The target was a DUF2442 domain-containing protein from Cyanophyceae.

Target sequence: MNTLAIQTDIRVKNVLIHEDAFSVELMDGRTLTTPLAWFPRLLKANPEQLQKWEICGGGYGIHWEEIDEDISTEGLLRGAAAPQNQRQSLV

Starting nanobody, numbered sequentially along the chain: DVQLQASGGGSVQAGGSLRLSCVASQNISIFPLLGWYRQVPGSQRERVALIIRDRIEYAGSVEGRFTISRDNAKNSIYLQMNNLKPEDSAVYYCRASRSRSYWGQGTQVTVSS

Modelled complex:
Amino acid sequence: MNTLAIQTDIRVKNVLIHEDAFSVELMDGRTLTTPLAWFPRLLKANPEQLQKWEICGGGYGIHWEEIDEDISTEGLLRGAAAPQNQRQSLV
Amino acid sequence: DVQLQASGGGSVQAGGSLRLSCVASQNISIFPLLGWYRQVPGSQRERVALIIRDRIEYAGSVEGRFTISRDNAKNSIYLQMNNLKPEDSAVYYCRASRSRSYWGQGTQVTVSS
């Protein structure tokens, strides 16, 4: 393997919590920003609970113990490519 | 949509074994997250075991005793539970998740001392 810049790496590097969304930084340099409203348990949680995320699944998952939520990076990427009607629902 | 049917629960003496099965209505290979959770009435549901892509996570309380596995050809997720303890008694729920989560109906496990 001559270079890692050619390969994707969807493991979590960091999670940033915003007022109405969260951003997942991936090890390959991409960032996925997703509305909290896509995950009702995250939307209803208070900011302190949202900050207590943990990386799991060897980097491919995010766990919130106090909220009882687990999210995969592959699931987020597939949601970002969602059909037109799903995007209309979120607006 | 996907439907999950959990089975294999029952009553067993402490130290015994059970194998839980969860059969999906469609190919489980499309789900990056598969798992088993458990809940005792009045308590928060807790994670037991997850498969996320090629990685497996266990709750510390079950590590070394429980094994999660999958069989894509049978659209099934399994939880082998060995050396069961009374504190393992709960309703066990299977989960499959991609952009949204699907849950089985639960199967009761009761371990008597």

All structures and binding effects described here were computed rather than measured.

The first step combined two mutations in the nanobody, L33Y and R55F, and according to the structural model they greatly decreased binding to the target. In the starting design, L33 in CDR1 rested against the target's D70, while R55 in CDR2 lay along the target's G57, G58 and Y60. With aromatic rings at both positions, the nanobody could no longer be placed reliably on the target. The rings may have been hard to accommodate, but this step could not separate their effects. The starting design remained the parent sequence, the one on which the next variant was built.

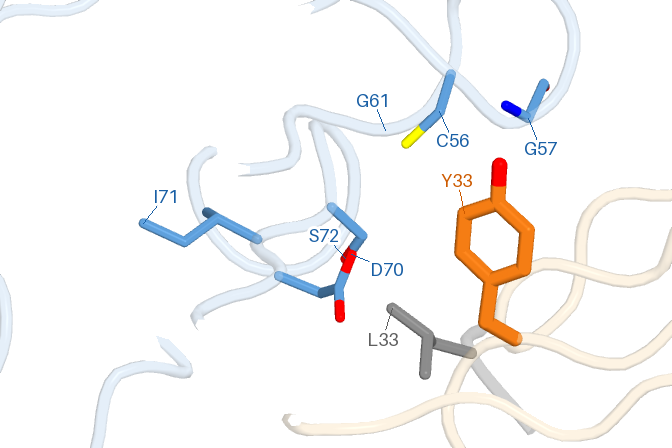
The nanobody's L33Y mutation, with the old side chain in gray, the new one in orange, and target residues including D70, I71 and S72 in blue. The close-ups each come from a single predicted structure, whose polar contacts are dashed; the text counts only contacts that most of the models share.

The P32S variant was built from the parent sequence and was predicted to be a much weaker binder. P32 in CDR1 had sat against the target's S72 and E74, whereas the serine version had no dependable binding position. Proline restricts the backbone and offers a compact nonpolar surface, so a flexible, polar serine may have cost both loop shape and fit. Proline was kept.

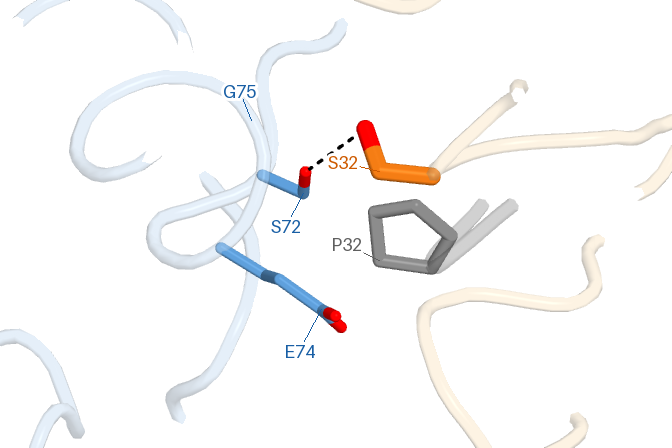
P32S in the nanobody, beside the target's S72, E74 and G75.

Relative to the parent sequence, P32R together with R95K sharply weakened the modelled association. Besides replacing the proline next to the target's S72 and E74, this step changed a CDR3 arginine that formed salt bridges with the target's E69 and D70 and a hydrogen bond to the D70 backbone. No convincing complex emerged. Lysine keeps arginine's charge but lacks its broad hydrogen-bonding head, which could have mattered, although losing the proline might have been enough. Neither mutation was retained.

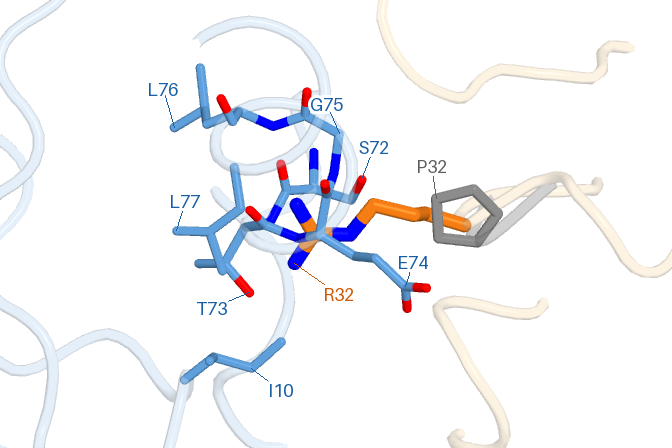
P32R, with the variant laid onto the parent's pose, near target residues including S72, E74 and G75.

The next step was L33T, which the model expected to reduce binding greatly. The leucine had leaned on the target's D70, and with threonine there the arrangement of the two proteins became uncertain. Threonine is shorter, more polar and branched close to the backbone, so it probably could not fill the space as leucine did. The parent sequence stayed as it was.

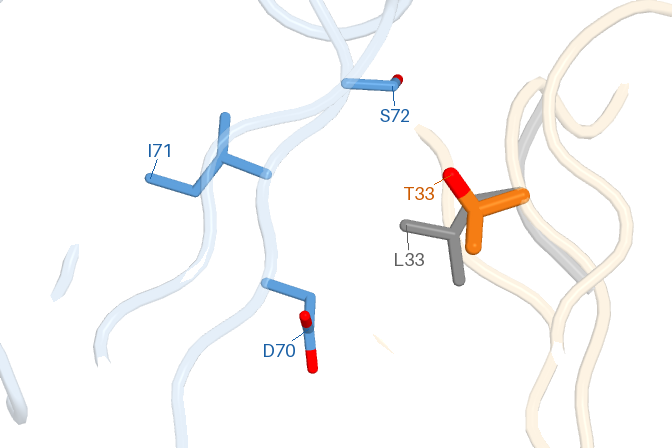
L33T, with the variant overlaid on the parent's pose, next to the target's D70, I71 and S72.

A variant carrying R98Q and S99L, both in CDR3, was predicted to be a stronger binder than the parent sequence. R98 had pressed against the target's R78, bringing two positive charges together, while Q98 only grazed the target's S72, G75 and R78. S99 had hardly reached the target's G75 and G79, but L99 settled against W38, F39 and G79 on the target, an aromatic patch well suited to a hydrophobic side chain. Elsewhere, the nanobody's I30 backbone gained a hydrogen bond to the target's R78, its Q44 met the target's D68, and its R53 formed a salt bridge with the target's E74. From this step alone, either reduced repulsion or better hydrophobic contact could have explained the gain. Both mutations entered the new parent sequence.

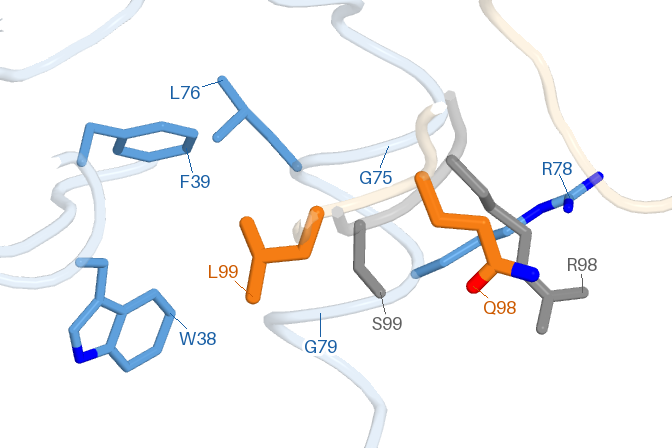
S99L and R98Q in the nanobody, with the target's W38, F39, G75, L76, R78 and G79.

Compared with that parent sequence, R55H strengthened the computed association. The CDR2 arginine by then touched only the target's G57 and G58, and histidine kept those contacts while also reaching the target's Y60. A small, flat ring plausibly fitted well between exposed glycine backbone and a tyrosine. The nanobody's P32 lost its contact with the target's S72, but the balance was favorable and H55 was carried forward.

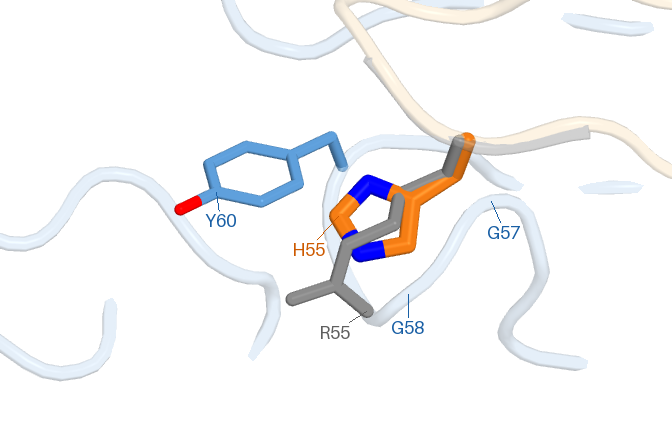
R55H in the nanobody, alongside the target's G57, G58 and Y60.

According to the structural model, L33Y paired with E57Q decreased binding. L33 had come to cover the target's D70, I71 and S72, whereas tyrosine touched only D70, to which it also made a hydrogen bond. In CDR2, Q57 preserved E57's hydrogen bond to the backbone of the target's G57 but no longer rested on that residue or neighboring C56. The nanobody's R47 gained a hydrogen bond to the target's H63, while its Q44 and L50 lost contact with the target's D68 and D70, respectively. The new hydrogen bonds apparently did not make up for the lost packing, and the pair was dropped.

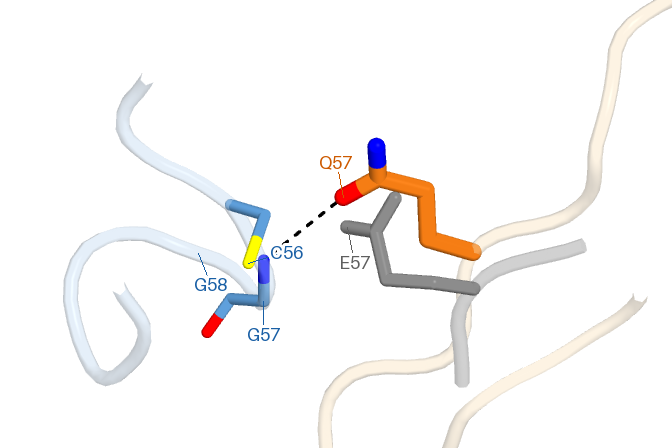
E57Q in the nanobody, with the target's C56, G57 and G58.

The variant with P32R and L50Y came out as a far weaker binder in the prediction. Where proline had simply touched the target's E74, R32 formed a salt bridge with it and extended to the target's G75 and positively charged R78. In CDR2, L50 had rested on the target's D70, but Y50 lay against the target's C56 and G57 and hydrogen-bonded to the G57 backbone. The nanobody's R47 again bonded to the target's H63, while its I30, L33 and Q44 lost their respective links to the target's R78, S72 and D68. Charge repulsion and these lost contacts may have outweighed the additions. Both mutations were set aside.

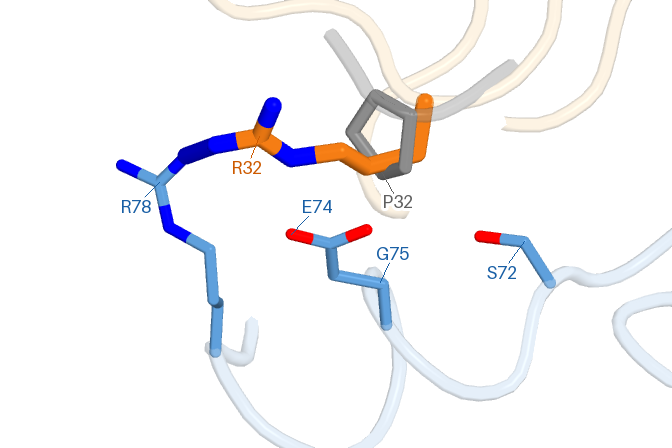
P32R in the nanobody, among the target's S72, E74, G75 and R78.

Relative to the parent sequence, the reversion Q98R did not appreciably alter the predicted association. Arginine returned to its place against the target's R78, like charge and all, replacing glutamine's faint contacts. This helped untangle the earlier double mutation: since restoring R98 cost little, S99L was the likely source of that gain. The parent sequence kept Q98.

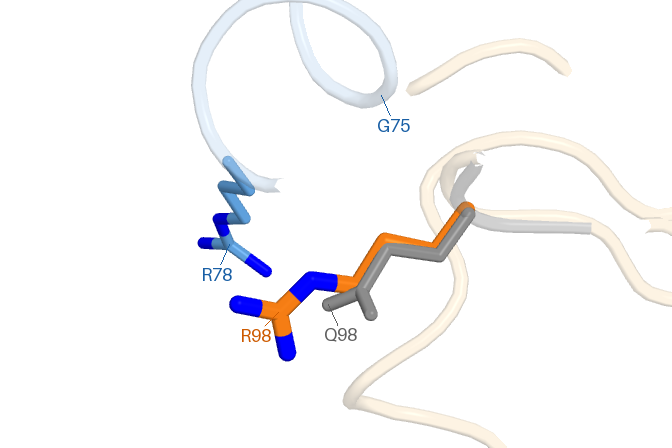
Q98R in the nanobody, near the target's G75 and R78.

In the model, P32A combined with R53F caused a large drop in binding. Alanine gave up the proline's contact with the target's E74 and found no lasting replacement. F53 in CDR2 still lay against the target's Y60 but could not reproduce arginine's salt bridge to E74. The nanobody shifted, so that its S29 hydrogen-bonded to the target's E74 and its F31 met the target's Y60 and E74. Meanwhile, its I30 lost the bond to the target's R78, and its Q44 parted from the target's E65 and D68. Removing both original contacts with E74 may have unsettled the orientation. The parent sequence was unchanged.

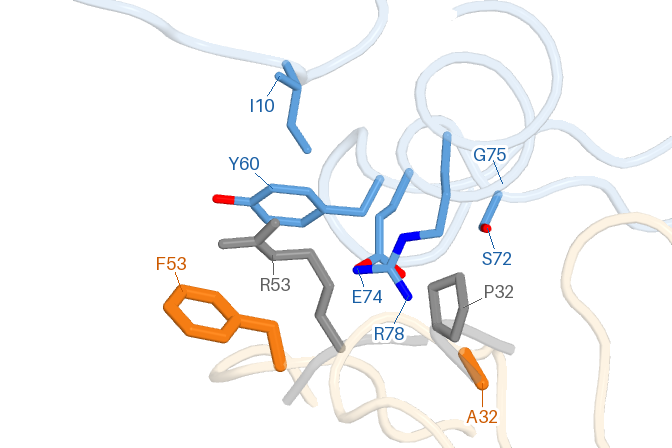
R53F and P32A in the nanobody, with target residues including Y60, S72 and E74.

Built from the same parent sequence, the R95Y variant was expected to bind much more weakly. Tyrosine maintained the hydrogen bond to the backbone of the target's D70 but lost the salt bridge to the target's E69. The nanobody's framework residues Q44 and R45 also lost their hold on the target's D68, including the R45 salt bridge, although its P32 regained contact with the target's S72. A neutral ring was presumably a poor substitute for a positive charge facing this acidic stretch, and R95 stayed.

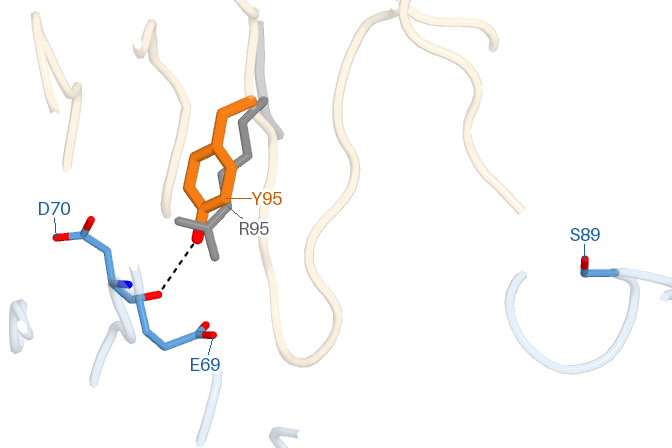
R95Y in the nanobody, with the target's E69, D70 and S89.

Q98F weakened the computed association relative to the parent sequence. Glutamine had only brushed the target, while phenylalanine lay against the target's R78. Aromatic rings can pair favorably with arginine, and R98 had touched the same residue without a penalty, so the contacts did not explain the loss. The mutation was not kept.

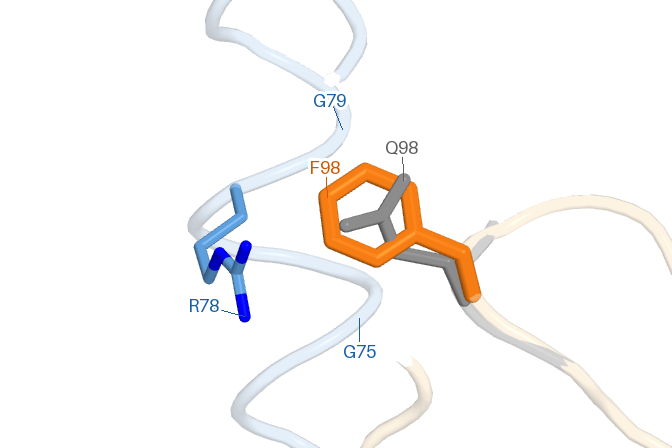
Q98F in the nanobody, beside the target's G75, R78 and G79.

The structural model indicated that I52M decreased binding. Isoleucine at this CDR2 position sat against the target's G57 and Y60. Methionine kept Y60 but traded G57 for the target's G61 and S72, and the nanobody's L33 lost its own contact with S72. The longer, more flexible side chain may have intruded on its neighbor's space. I52 remained in the parent sequence.

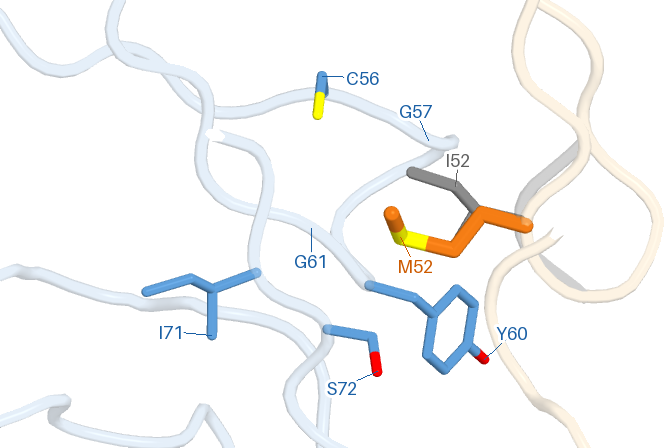
I52M in the nanobody, with target residues including G57, Y60, G61 and S72.

The L33K variant was predicted to be a far weaker binder than the parent sequence. Leucine had spanned the target's D70, I71 and S72, and with lysine the model found no reliable way to seat the nanobody. A positive charge near an aspartate might have looked attractive. Taken with the threonine result, however, this suggested that the site depended on leucine's nonpolar shape, and leucine was retained.

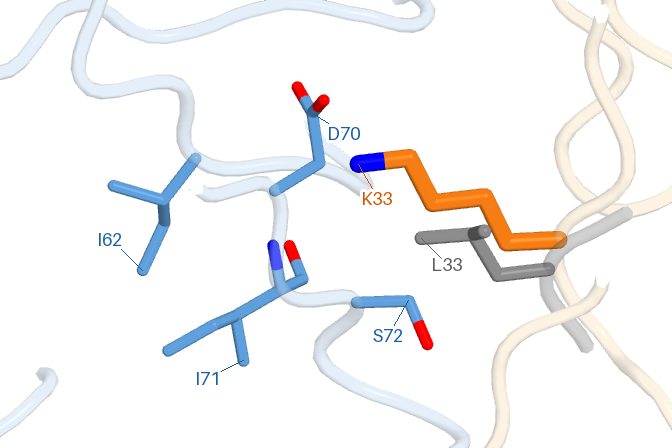
L33K in the nanobody, with the target's I62, D70, I71 and S72.

Against the parent sequence, E57D strengthened the predicted association. Aspartate held on to the hydrogen bond with the backbone of the target's G57 while giving up glutamate's packing against the target's C56 and G57. One possible reading was that a shorter side chain with the same charge made that bond with less flexibility to lose, though the contacts alone did not establish why it helped. D57 became part of the parent sequence.

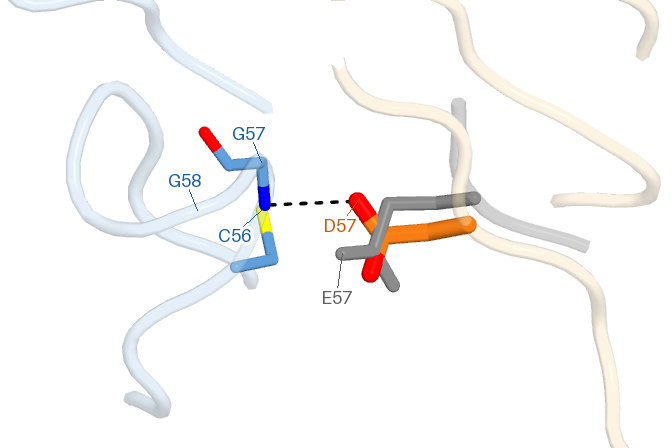
E57D in the nanobody, next to the target's C56, G57 and G58.

According to the model, I30S left binding essentially unaffected. This CDR1 position hydrogen-bonded to the target's R78 through its backbone, and serine did so just as isoleucine had. That probably explained why the side chain mattered so little. With no clear gain, I30 was kept.

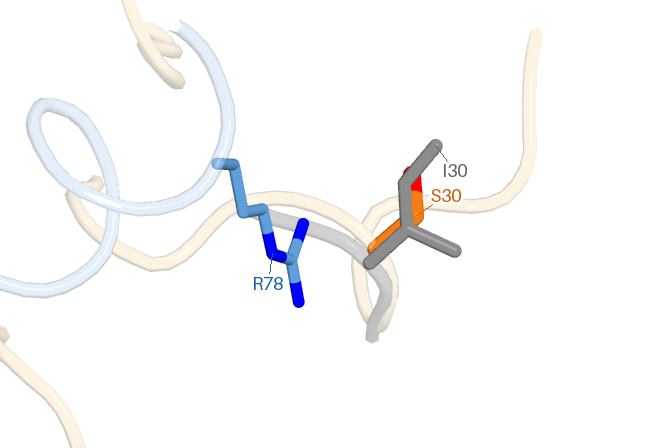
I30S in the nanobody, beside the target's R78.

The P32L variant was modelled as a weaker binder than the parent sequence. Leucine maintained the contact with the target's E74 and added one with the target's R78, and the nanobody's R47 gained a hydrogen bond to the target's H63. However, the nanobody's I30 backbone no longer bonded to R78, and its L33 lost the target's S72. Losses on both sides of the mutation supported the idea that proline held CDR1 in a useful shape. The mutation was discarded.

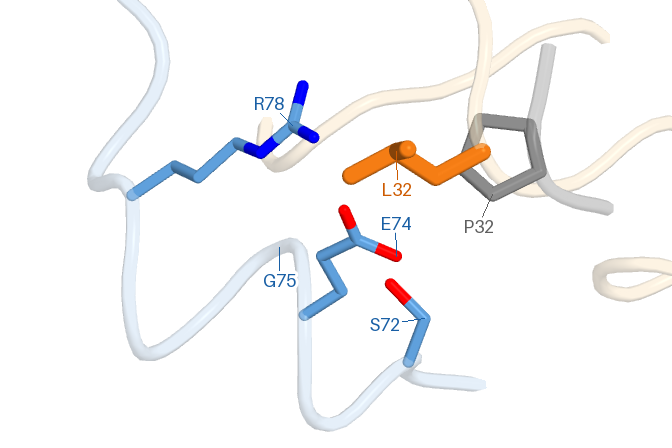
P32L in the nanobody, with the target's S72, E74, G75 and R78.

Relative to the parent sequence, I30L with R100G made little difference to the computed association. L30 preserved the backbone hydrogen bond to the target's R78, and neither arginine nor glycine at CDR3 position 100 engaged the target consistently. The nanobody's Q44 lost its bond to the backbone of the target's E65, and its R45 no longer lay snugly against the target's D68, with no evident net cost. Neither mutation was adopted.

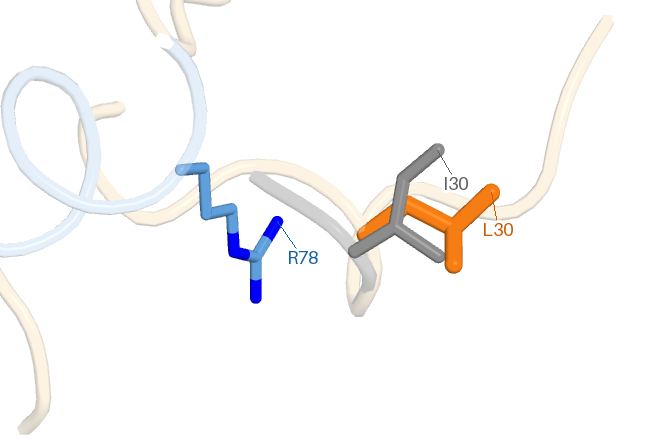
I30L in the nanobody, near the target's R78.

The best design overall carried R55H, E57D, R98Q and S99L. It was predicted to bind far better than the starting nanobody, and its interface was modelled with confidence.

Final sequence: DVQLQASGGGSVQAGGSLRLSCVASQNISIFPLLGWYRQVPGSQRERVALIIRDHIDYAGSVEGRFTISRDNAKNSIYLQMNNLKPEDSAVYYCRASQLRSYWGQGTQVTVSS

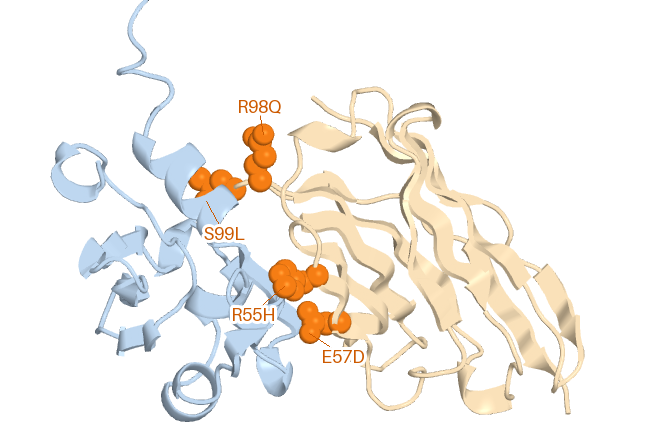
The whole final complex, with the target in pale blue, the nanobody in pale orange, and the side chains that differ from the start as orange spheres.

The predictions favored a binder that met the target's acidic D68, E69 and D70 with positive charges and hydrogen bonds. The nanobody's R45, R95 and R47 formed the respective salt bridges, supported by its Y37 and Q44, although only R95 among these was tested by mutation. Next to that network, the model preferred the nanobody's own proline at 32, leucine at 33 and isoleucine at 52. Its L50 against the target's D70 and its R53 paired with the target's E74 also belonged to the interface, but were changed only alongside other residues.

Toward the edges, the predictions favored a hydrophobic leucine at binder position 99 against the target's W38 and F39, a compact histidine at 55 along the target's G57, G58 and Y60, and a short aspartate at 57 bonding to the target's backbone. Binder positions 30 and 100 appeared tolerant, and 98 accepted glutamine or arginine. The changes to avoid in the binder were replacing P32, putting a polar or charged residue at 33, trading R95 for a neutral ring, and introducing methionine at 52 or phenylalanine at 98. An added hydrogen bond or salt bridge was no guarantee of better predicted binding when the surrounding fit suffered.